# Reading an antibody interface, change by change

The target is a DUF4258 domain-containing protein from Gammaproteobacteria.

Target sequence: MAKTAQSIAAELNEIMRKNGNECMTLKWAQFYKVCERERIADVIMENIAKHMKKNDLHIIYGNNVIVVRDFCWNPVMI

Starting Fv, VH and VL, each numbered sequentially along its chain: VH: DVQLQESGPSLVKPSQTLSLTCSVTGDSITSGSWSWIRKFPGNRLEYMGYVDFEGLTYYNPSLKSRISITRDTSKNQYYLDLNSVTTEDTATYYCANLARQYWGQGTLVTVSA VL: DIVLTQSPATLSVTPGNSVSLSCRASQSISEDLHWYQQKSHESPRLLIKYADERLSGIPSRFRGRGRGTRFRLSINSVETEDFGMYFCQQIQVEPLTFGGGTKLEIK

Every structure and every binding outcome described here came from a structure prediction model, not from a laboratory measurement.

## VL p.Asp32Glu

We began in CDR-L1 with a single change, and the mutant was predicted to be strongly harmful. The starting design stayed the incumbent. In it, VL Asp32 hydrogen-bonded to Asn47 and His51 of the target and sat against both. With Glu32, the model no longer settled on a reliable placement, so there were no new contacts to read. Aspartate and glutamate carry the same charge, so the likely problem was size: the longer side chain may not have fitted where the shorter one did.

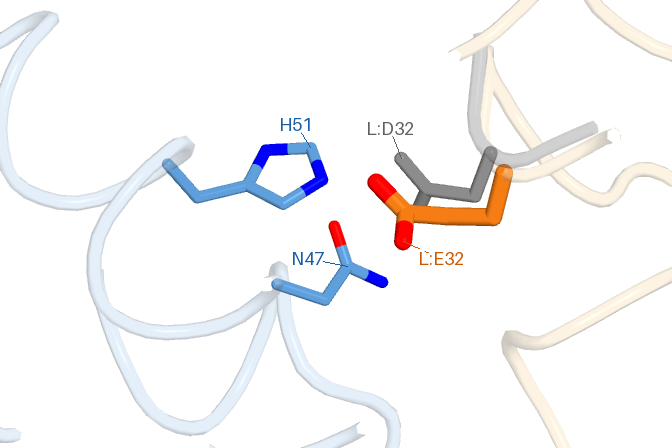
VL p.Asp32Glu laid onto the earlier design's pose, with the old side chain in gray, the new one in orange and target residues Asn47 and His51 in blue. Dashes in these pictures mark polar contacts in a single prediction; a bond that most other predictions lack is treated as absent in the text.

## VH p.Asn97Tyr with VL p.Glu94Ile

This mutant paired a change in CDR-H3 with one in CDR-L3, and its computed binding went down sharply. The incumbent held. Before the changes, VH Asn97 made only slight contact with target Asp42, while VL Glu94 formed a salt bridge with target Arg37. Afterwards neither new residue had a dependable position. Isoleucine has no charge to offer Arg37, which may have contributed, but the bulky Tyr97 arrived at the same time and the two effects can't be separated.

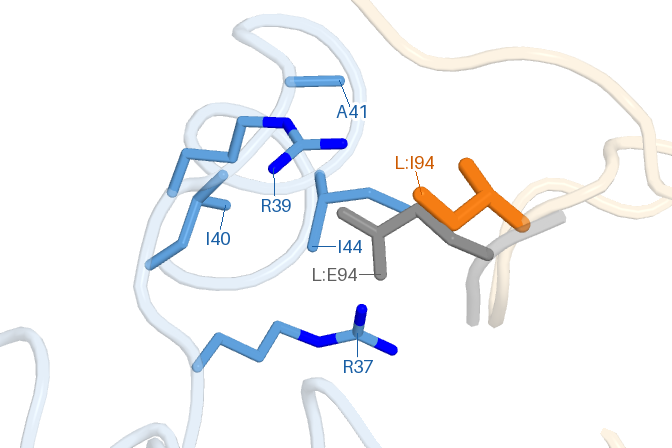
VL p.Glu94Ile, shown with target residues Arg37, Arg39, Ile40, Ala41 and Ile44.

## VL p.Glu31Thr with VL p.Val93His

Here both changes fell in the light chain, one in CDR-L1 and one in CDR-L3. The mutant was far inferior by the score, and the incumbent was kept. VL Glu31 had paired its negative charge with target Lys54, and VL Val93 had rested against target Ala2. The model gave no trustworthy arrangement for the replacements. Threonine is uncharged, so losing the attraction to Lys54 is one plausible reason. The histidine may have mattered too.

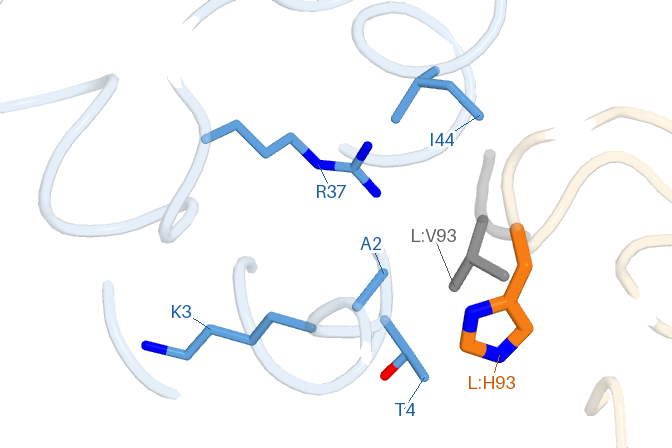
VL p.Val93His, shown with target residues Ala2, Lys3, Thr4, Arg37 and Ile44.

## VH p.Leu56Lys with VH p.Thr57Val

Next came two neighbors in CDR-H2, and this mutant was superior by the score. It became the new incumbent. VH Leu56 had lain against target Arg39. Lys56 kept that contact, and its side chain added a hydrogen bond to the backbone of target Glu38. At position 57, the hydrogen bond to Arg39 came from the binder's own backbone, and it survived the switch to valine. The gain plausibly reflects lysine's polar end, which leucine lacks, though the pair was only tested together. VH Ser33 also picked up contact with target Ala41.

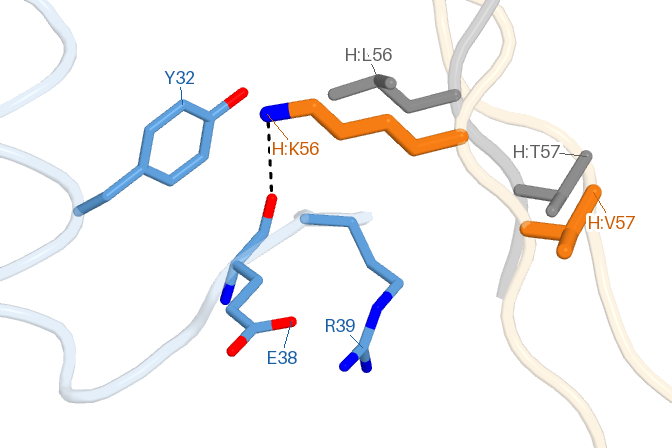
VH p.Leu56Lys and p.Thr57Val, shown with target residues Tyr32, Glu38 and Arg39.

## VL p.Tyr50Glu with VL p.Glu94Val

With that incumbent in place, the next mutant changed CDR-L2 and CDR-L3 together. It was expected to hurt binding badly, and it was not carried forward. VL Tyr50 had been lying against target Lys50, and VL Glu94 was in light contact with target Arg37, Ala41 and Ile44. Neither replacement could be placed with confidence. A glutamate might have been expected to suit Lys50 by charge, yet that didn't rescue the mutant. Losing the broad aromatic ring may have cost more, with the valine as a possible second cause.

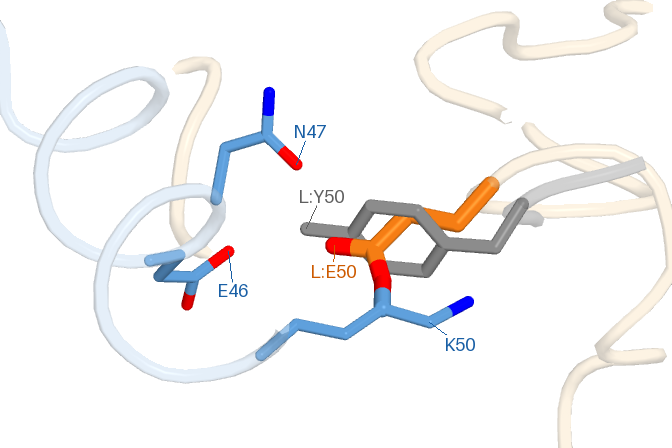
VL p.Tyr50Glu, shown with target residues Glu46, Asn47 and Lys50.

## VL p.Asp32Glu with VL p.Gln92Arg

Asp32 came up again, now alongside a CDR-L3 change. The mutant was predicted to be harmful, and the incumbent stood. This time the model did place the new residues. Glu32 held on to its hydrogen bond with target His51 but lost the one to target Asn47, which fits the idea that the longer acid matches this spot less well. Arg92 touched target Thr4, just as Gln92 had. Around them, VL Tyr50 gained a hydrogen bond to Asn47, while VL Ser30 lost one to target Gln6 and VH Ser33 lost one to target Asp42.

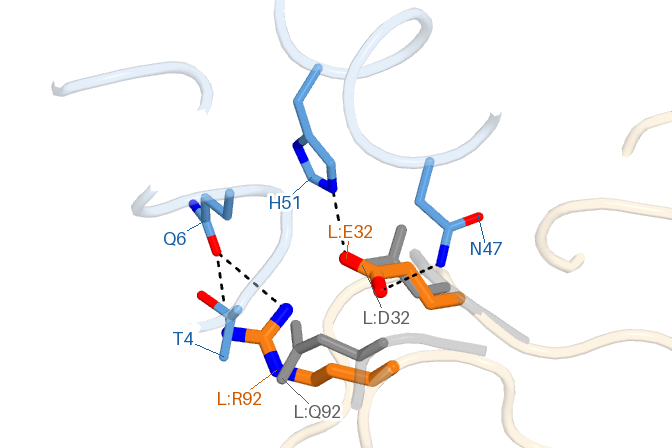
VL p.Gln92Arg and p.Asp32Glu, shown with target residues Thr4, Gln6, Asn47 and His51.

## VL p.Gln92Arg

Now the arginine appeared by itself, and the result was a predicted loss. The incumbent was unchanged. Locally the change looked attractive: Arg92 still touched target Thr4 and added a hydrogen bond to target Gln6. Elsewhere, though, VL Ser30 gave up its own hydrogen bond to Gln6, VH Ser33 lost one to target Asp42, and VH Ala99 moved off target Val43. The new bond may simply have replaced an old one, with the other losses left uncompensated.

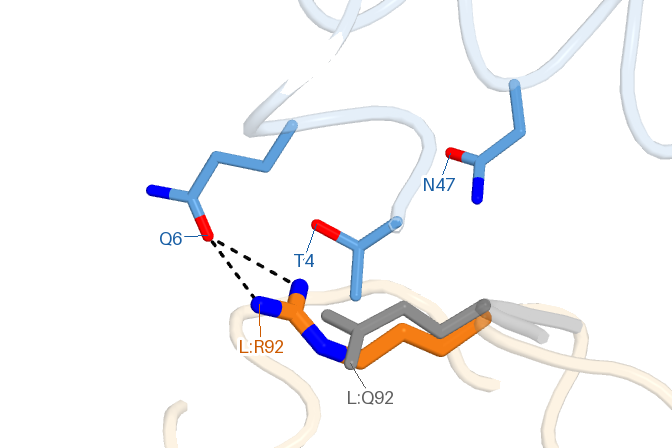
VL p.Gln92Arg, shown with target residues Thr4, Gln6 and Asn47.

## VL p.Asp32Glu, on the CDR-H2 mutant

This was the change we opened with, now made on the incumbent carrying VH Lys56 and Val57. Computed binding again fell a long way, and the change was dropped. VL Asp32 had kept its hydrogen bonds to target Asn47 and His51, and once more the model found no reliable placement for Glu32. The same inference applies: with charge unchanged, the extra length is the likeliest culprit.

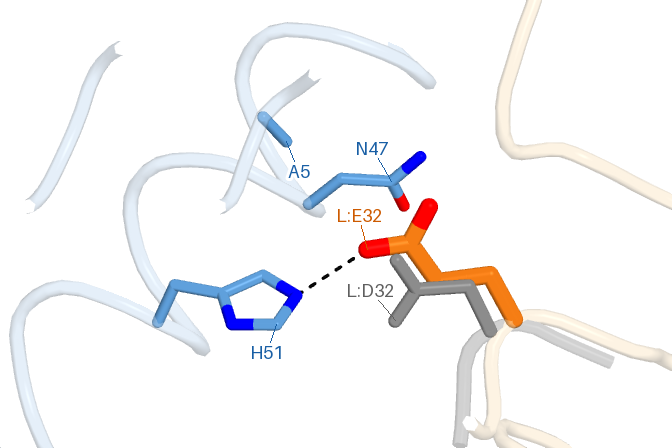
VL p.Asp32Glu, shown with target residues Ala5, Asn47 and His51.

## VH p.Asp52Asn with VL p.Asp32Glu

Adding a CDR-H2 change to the same glutamate gave a mutant that was inferior by the score, so the incumbent remained. The binder was now predicted to sit differently on the target. VH Asp52, which had only grazed Tyr32, Arg39 and Ile40 of the target, became an Asn52 hydrogen-bonded to target Glu11. VL Glu32 left Asn47 and His51 and formed a salt bridge with target Arg37 instead. Because the whole pose shifted, these contacts say little about either position in the original arrangement.

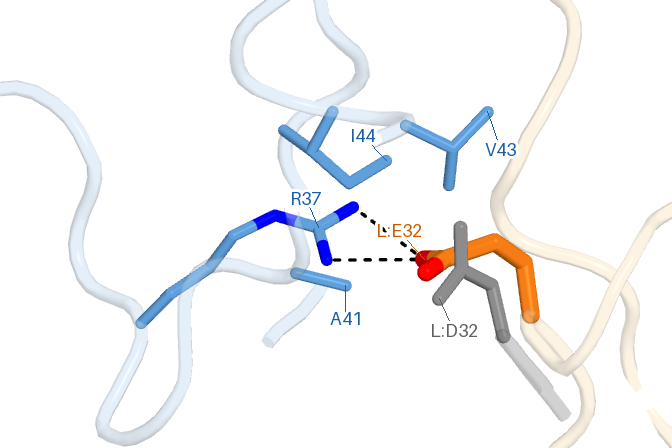
VL p.Asp32Glu with the old binder laid onto the new pose, shown with target residues Arg37, Ala41, Val43 and Ile44.

## VH p.Gly32Lys

A single change in CDR-H1 followed, and it was predicted to be helpful. This mutant became the new incumbent. The direct contact hardly altered, since Gly32 and Lys32 both made only slight contact with target Asp42. Lysine's positive charge near that aspartate is a reasonable explanation for the gain. Nearby, VH Asn97 gained a hydrogen bond to Asp42, and VH Leu98 came to rest on target Val43.

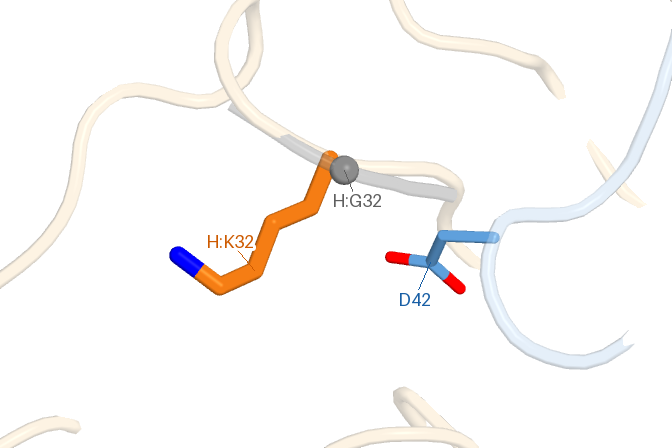
VH p.Gly32Lys, shown with target residue Asp42.

## VH p.Val57Thr with VL p.Asp32Glu

This mutant returned VH position 57 to its original threonine and brought back the light-chain glutamate. It was expected to hurt, and the incumbent was retained. Thr57 made a backbone hydrogen bond to target Arg39, where Val57 had lately made only light contact. VL Glu32 kept target His51 but again lost the hydrogen bond to Asn47, a likely contributor given its longer side chain. Contacts from VH Leu98 to target Val43 and from VL Val93 to target Ala2 also disappeared.

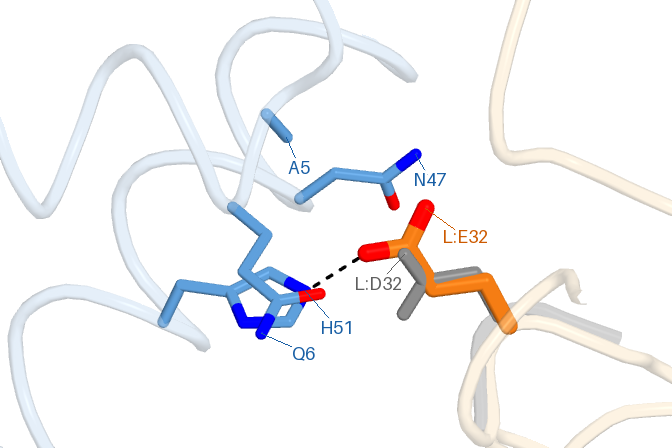
VL p.Asp32Glu, shown with target residues Ala5, Gln6, Asn47 and His51.

## VL p.Asp32Asn with VL p.Glu94Gln

Two acids became their amide counterparts, and the mutant was far inferior by the score. The incumbent stayed. VL Asp32 had been bonded to target Asn47 and His51, and VL Glu94 had been in a salt bridge with target Arg37. The model could not position either amide convincingly. Both replacements are close in size to the originals, so the missing negative charge is the natural suspect, but which position mattered more is unknown.

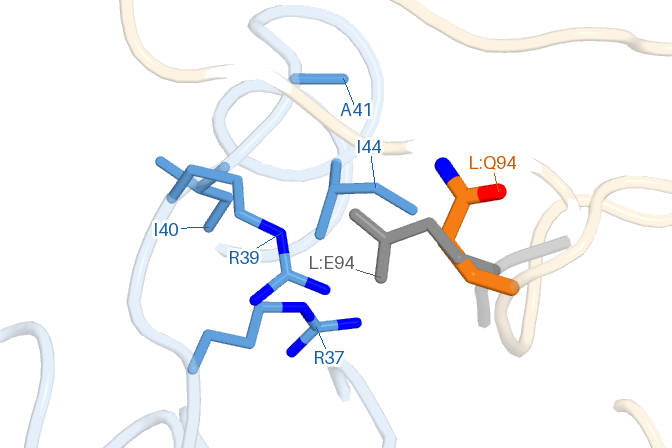
VL p.Glu94Gln laid onto the earlier design's pose, shown with target residues Arg37, Arg39, Ile40, Ala41 and Ile44.

## VH p.Phe53Leu with VH p.Leu98Met

This mutant changed one hydrophobic residue in CDR-H2 and another in CDR-H3. It was predicted to be strongly harmful and went no further. VH Phe53 had been stacked up against target Trp28; Leu53 lost that contact and only brushed Asp42. Met98, by contrast, stayed on target Val43 and reached Ala41 as well. The contacts therefore point toward the missing aromatic ring at 53, although the methionine can't be cleared.

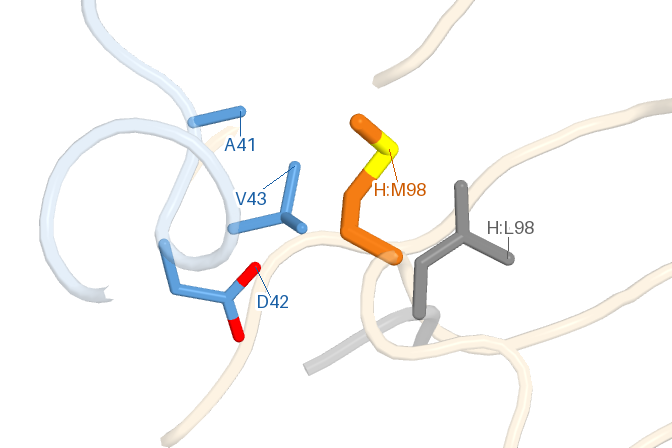
VH p.Leu98Met, shown with target residues Ala41, Asp42 and Val43.

## VH p.Tyr50Gly with VH p.Phe53Tyr

Both changes were in CDR-H2, and computed binding dropped heavily. The incumbent was kept. VH Tyr50 had covered Arg39, Ile40 and Ala41 of the target, and its side chain had hydrogen-bonded to the backbone of Ala41. Gly50 retained little more than a touch on Arg39, as expected of a residue with no side chain to speak of. Tyr53 still lay against target Trp28. The VL Glu94 salt bridge to target Arg37 was lost too.

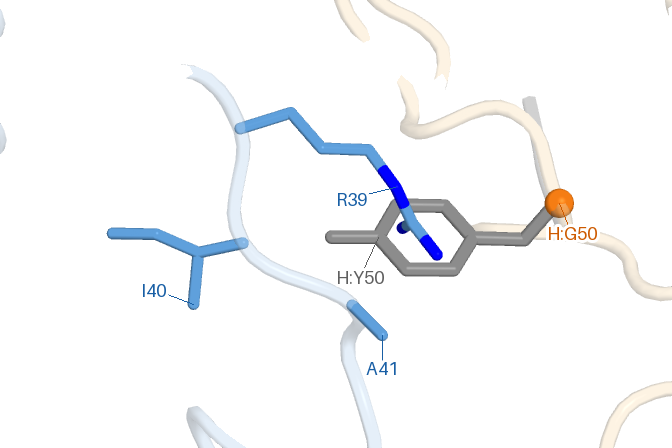
VH p.Tyr50Gly, shown with target residues Arg39, Ile40 and Ala41.

## VH p.Tyr58Arg

One change, again in CDR-H2, gave a large predicted loss, and the incumbent survived. VH Tyr58 had rested on target Arg39. Arg58 still did, but it also brought its positive charge close to target Arg37, and repulsion between like charges is the simplest explanation. VH Ser33 lost a hydrogen bond to target Asp42, VH Tyr50 came away from Arg39, and VH Ala99 came away from Val43.

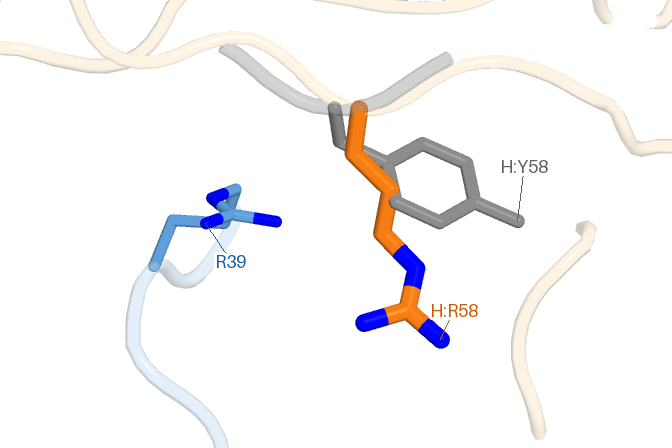
VH p.Tyr58Arg, shown with target residue Arg39.

## VL p.Ala51Val with VL p.Gln92Arg

Arg92 returned, this time with a change in CDR-L2 and on the incumbent carrying VH Lys32. The mutant was superior by the score and became the new incumbent. Neither Ala51 nor Val51 made a lasting contact with the target. Arg92 again touched target Thr4 and hydrogen-bonded to Gln6. In VH, Lys32 now lay against target Asp42, and the Asp52 side chain bonded to the backbone of Ile40. Some contacts were lost, including the VL Ser30 bond to Gln6. Why arginine fared better here than alone is not settled by the contacts: both its partner and the background differed.

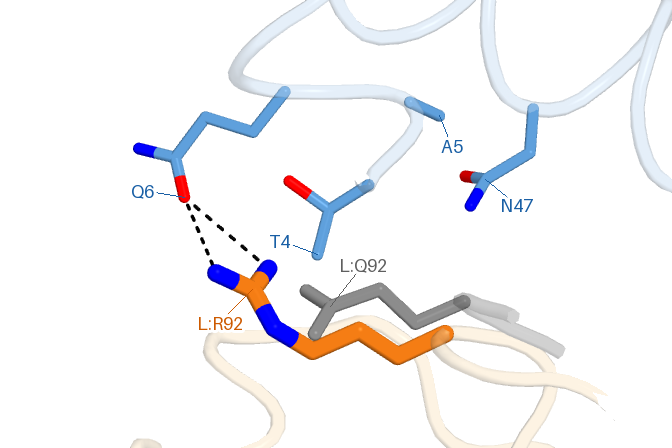
VL p.Gln92Arg, shown with target residues Thr4, Ala5, Gln6 and Asn47.

## The best design overall

That last incumbent was the overall best, predicted to be far better than the start, with moderate confidence in its interface. It carried VH Lys32, Lys56 and Val57, and VL Val51 and Arg92.

Final Fv, VH and VL: VH: DVQLQESGPSLVKPSQTLSLTCSVTGDSITSKSWSWIRKFPGNRLEYMGYVDFEGKVYYNPSLKSRISITRDTSKNQYYLDLNSVTTEDTATYYCANLARQYWGQGTLVTVSA VL: DIVLTQSPATLSVTPGNSVSLSCRASQSISEDLHWYQQKSHESPRLLIKYVDERLSGIPSRFRGRGRGTRFRLSINSVETEDFGMYFCQQIRVEPLTFGGGTKLEIK

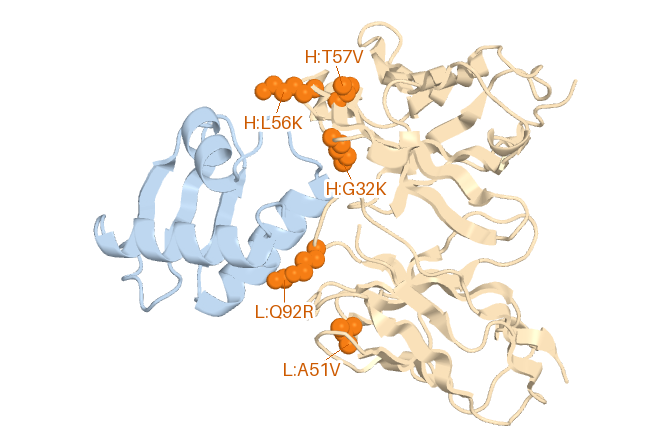
The whole final complex, with the target in pale blue, the binder in pale orange and the side chains that differ from the start as orange spheres.

## What this target wants from a binder

The predictions favored a short, negatively charged residue at VL 32, facing target Asn47 and His51. Glutamate lost every time, twice on its own, and asparagine lost in a paired mutant. They also favored keeping an acid at VL 94 for target Arg37, although each replacement there came with a second change.

In VH, they favored aromatic residues at 50, 53 and 58. The evidence at 58 is cleanest, where an arginine near Arg37 was harmful by itself. At 50 and 53 the losses came from paired mutants, and tyrosine at 53 did keep its contact with Trp28. VL Tyr50 likewise looks worth keeping, with the same caution.

Lysine was favored at VH 32, near target Asp42, and at VH 56, near Glu38, the latter only in company with Val57. Arginine at VL 92 depended on its setting, so it is best considered together with Val51 and the rest of the final design. Above all, the predictions favor matching charge to the local patch, avoiding added positive charge beside Arg37, and not assuming that a similar residue will fit.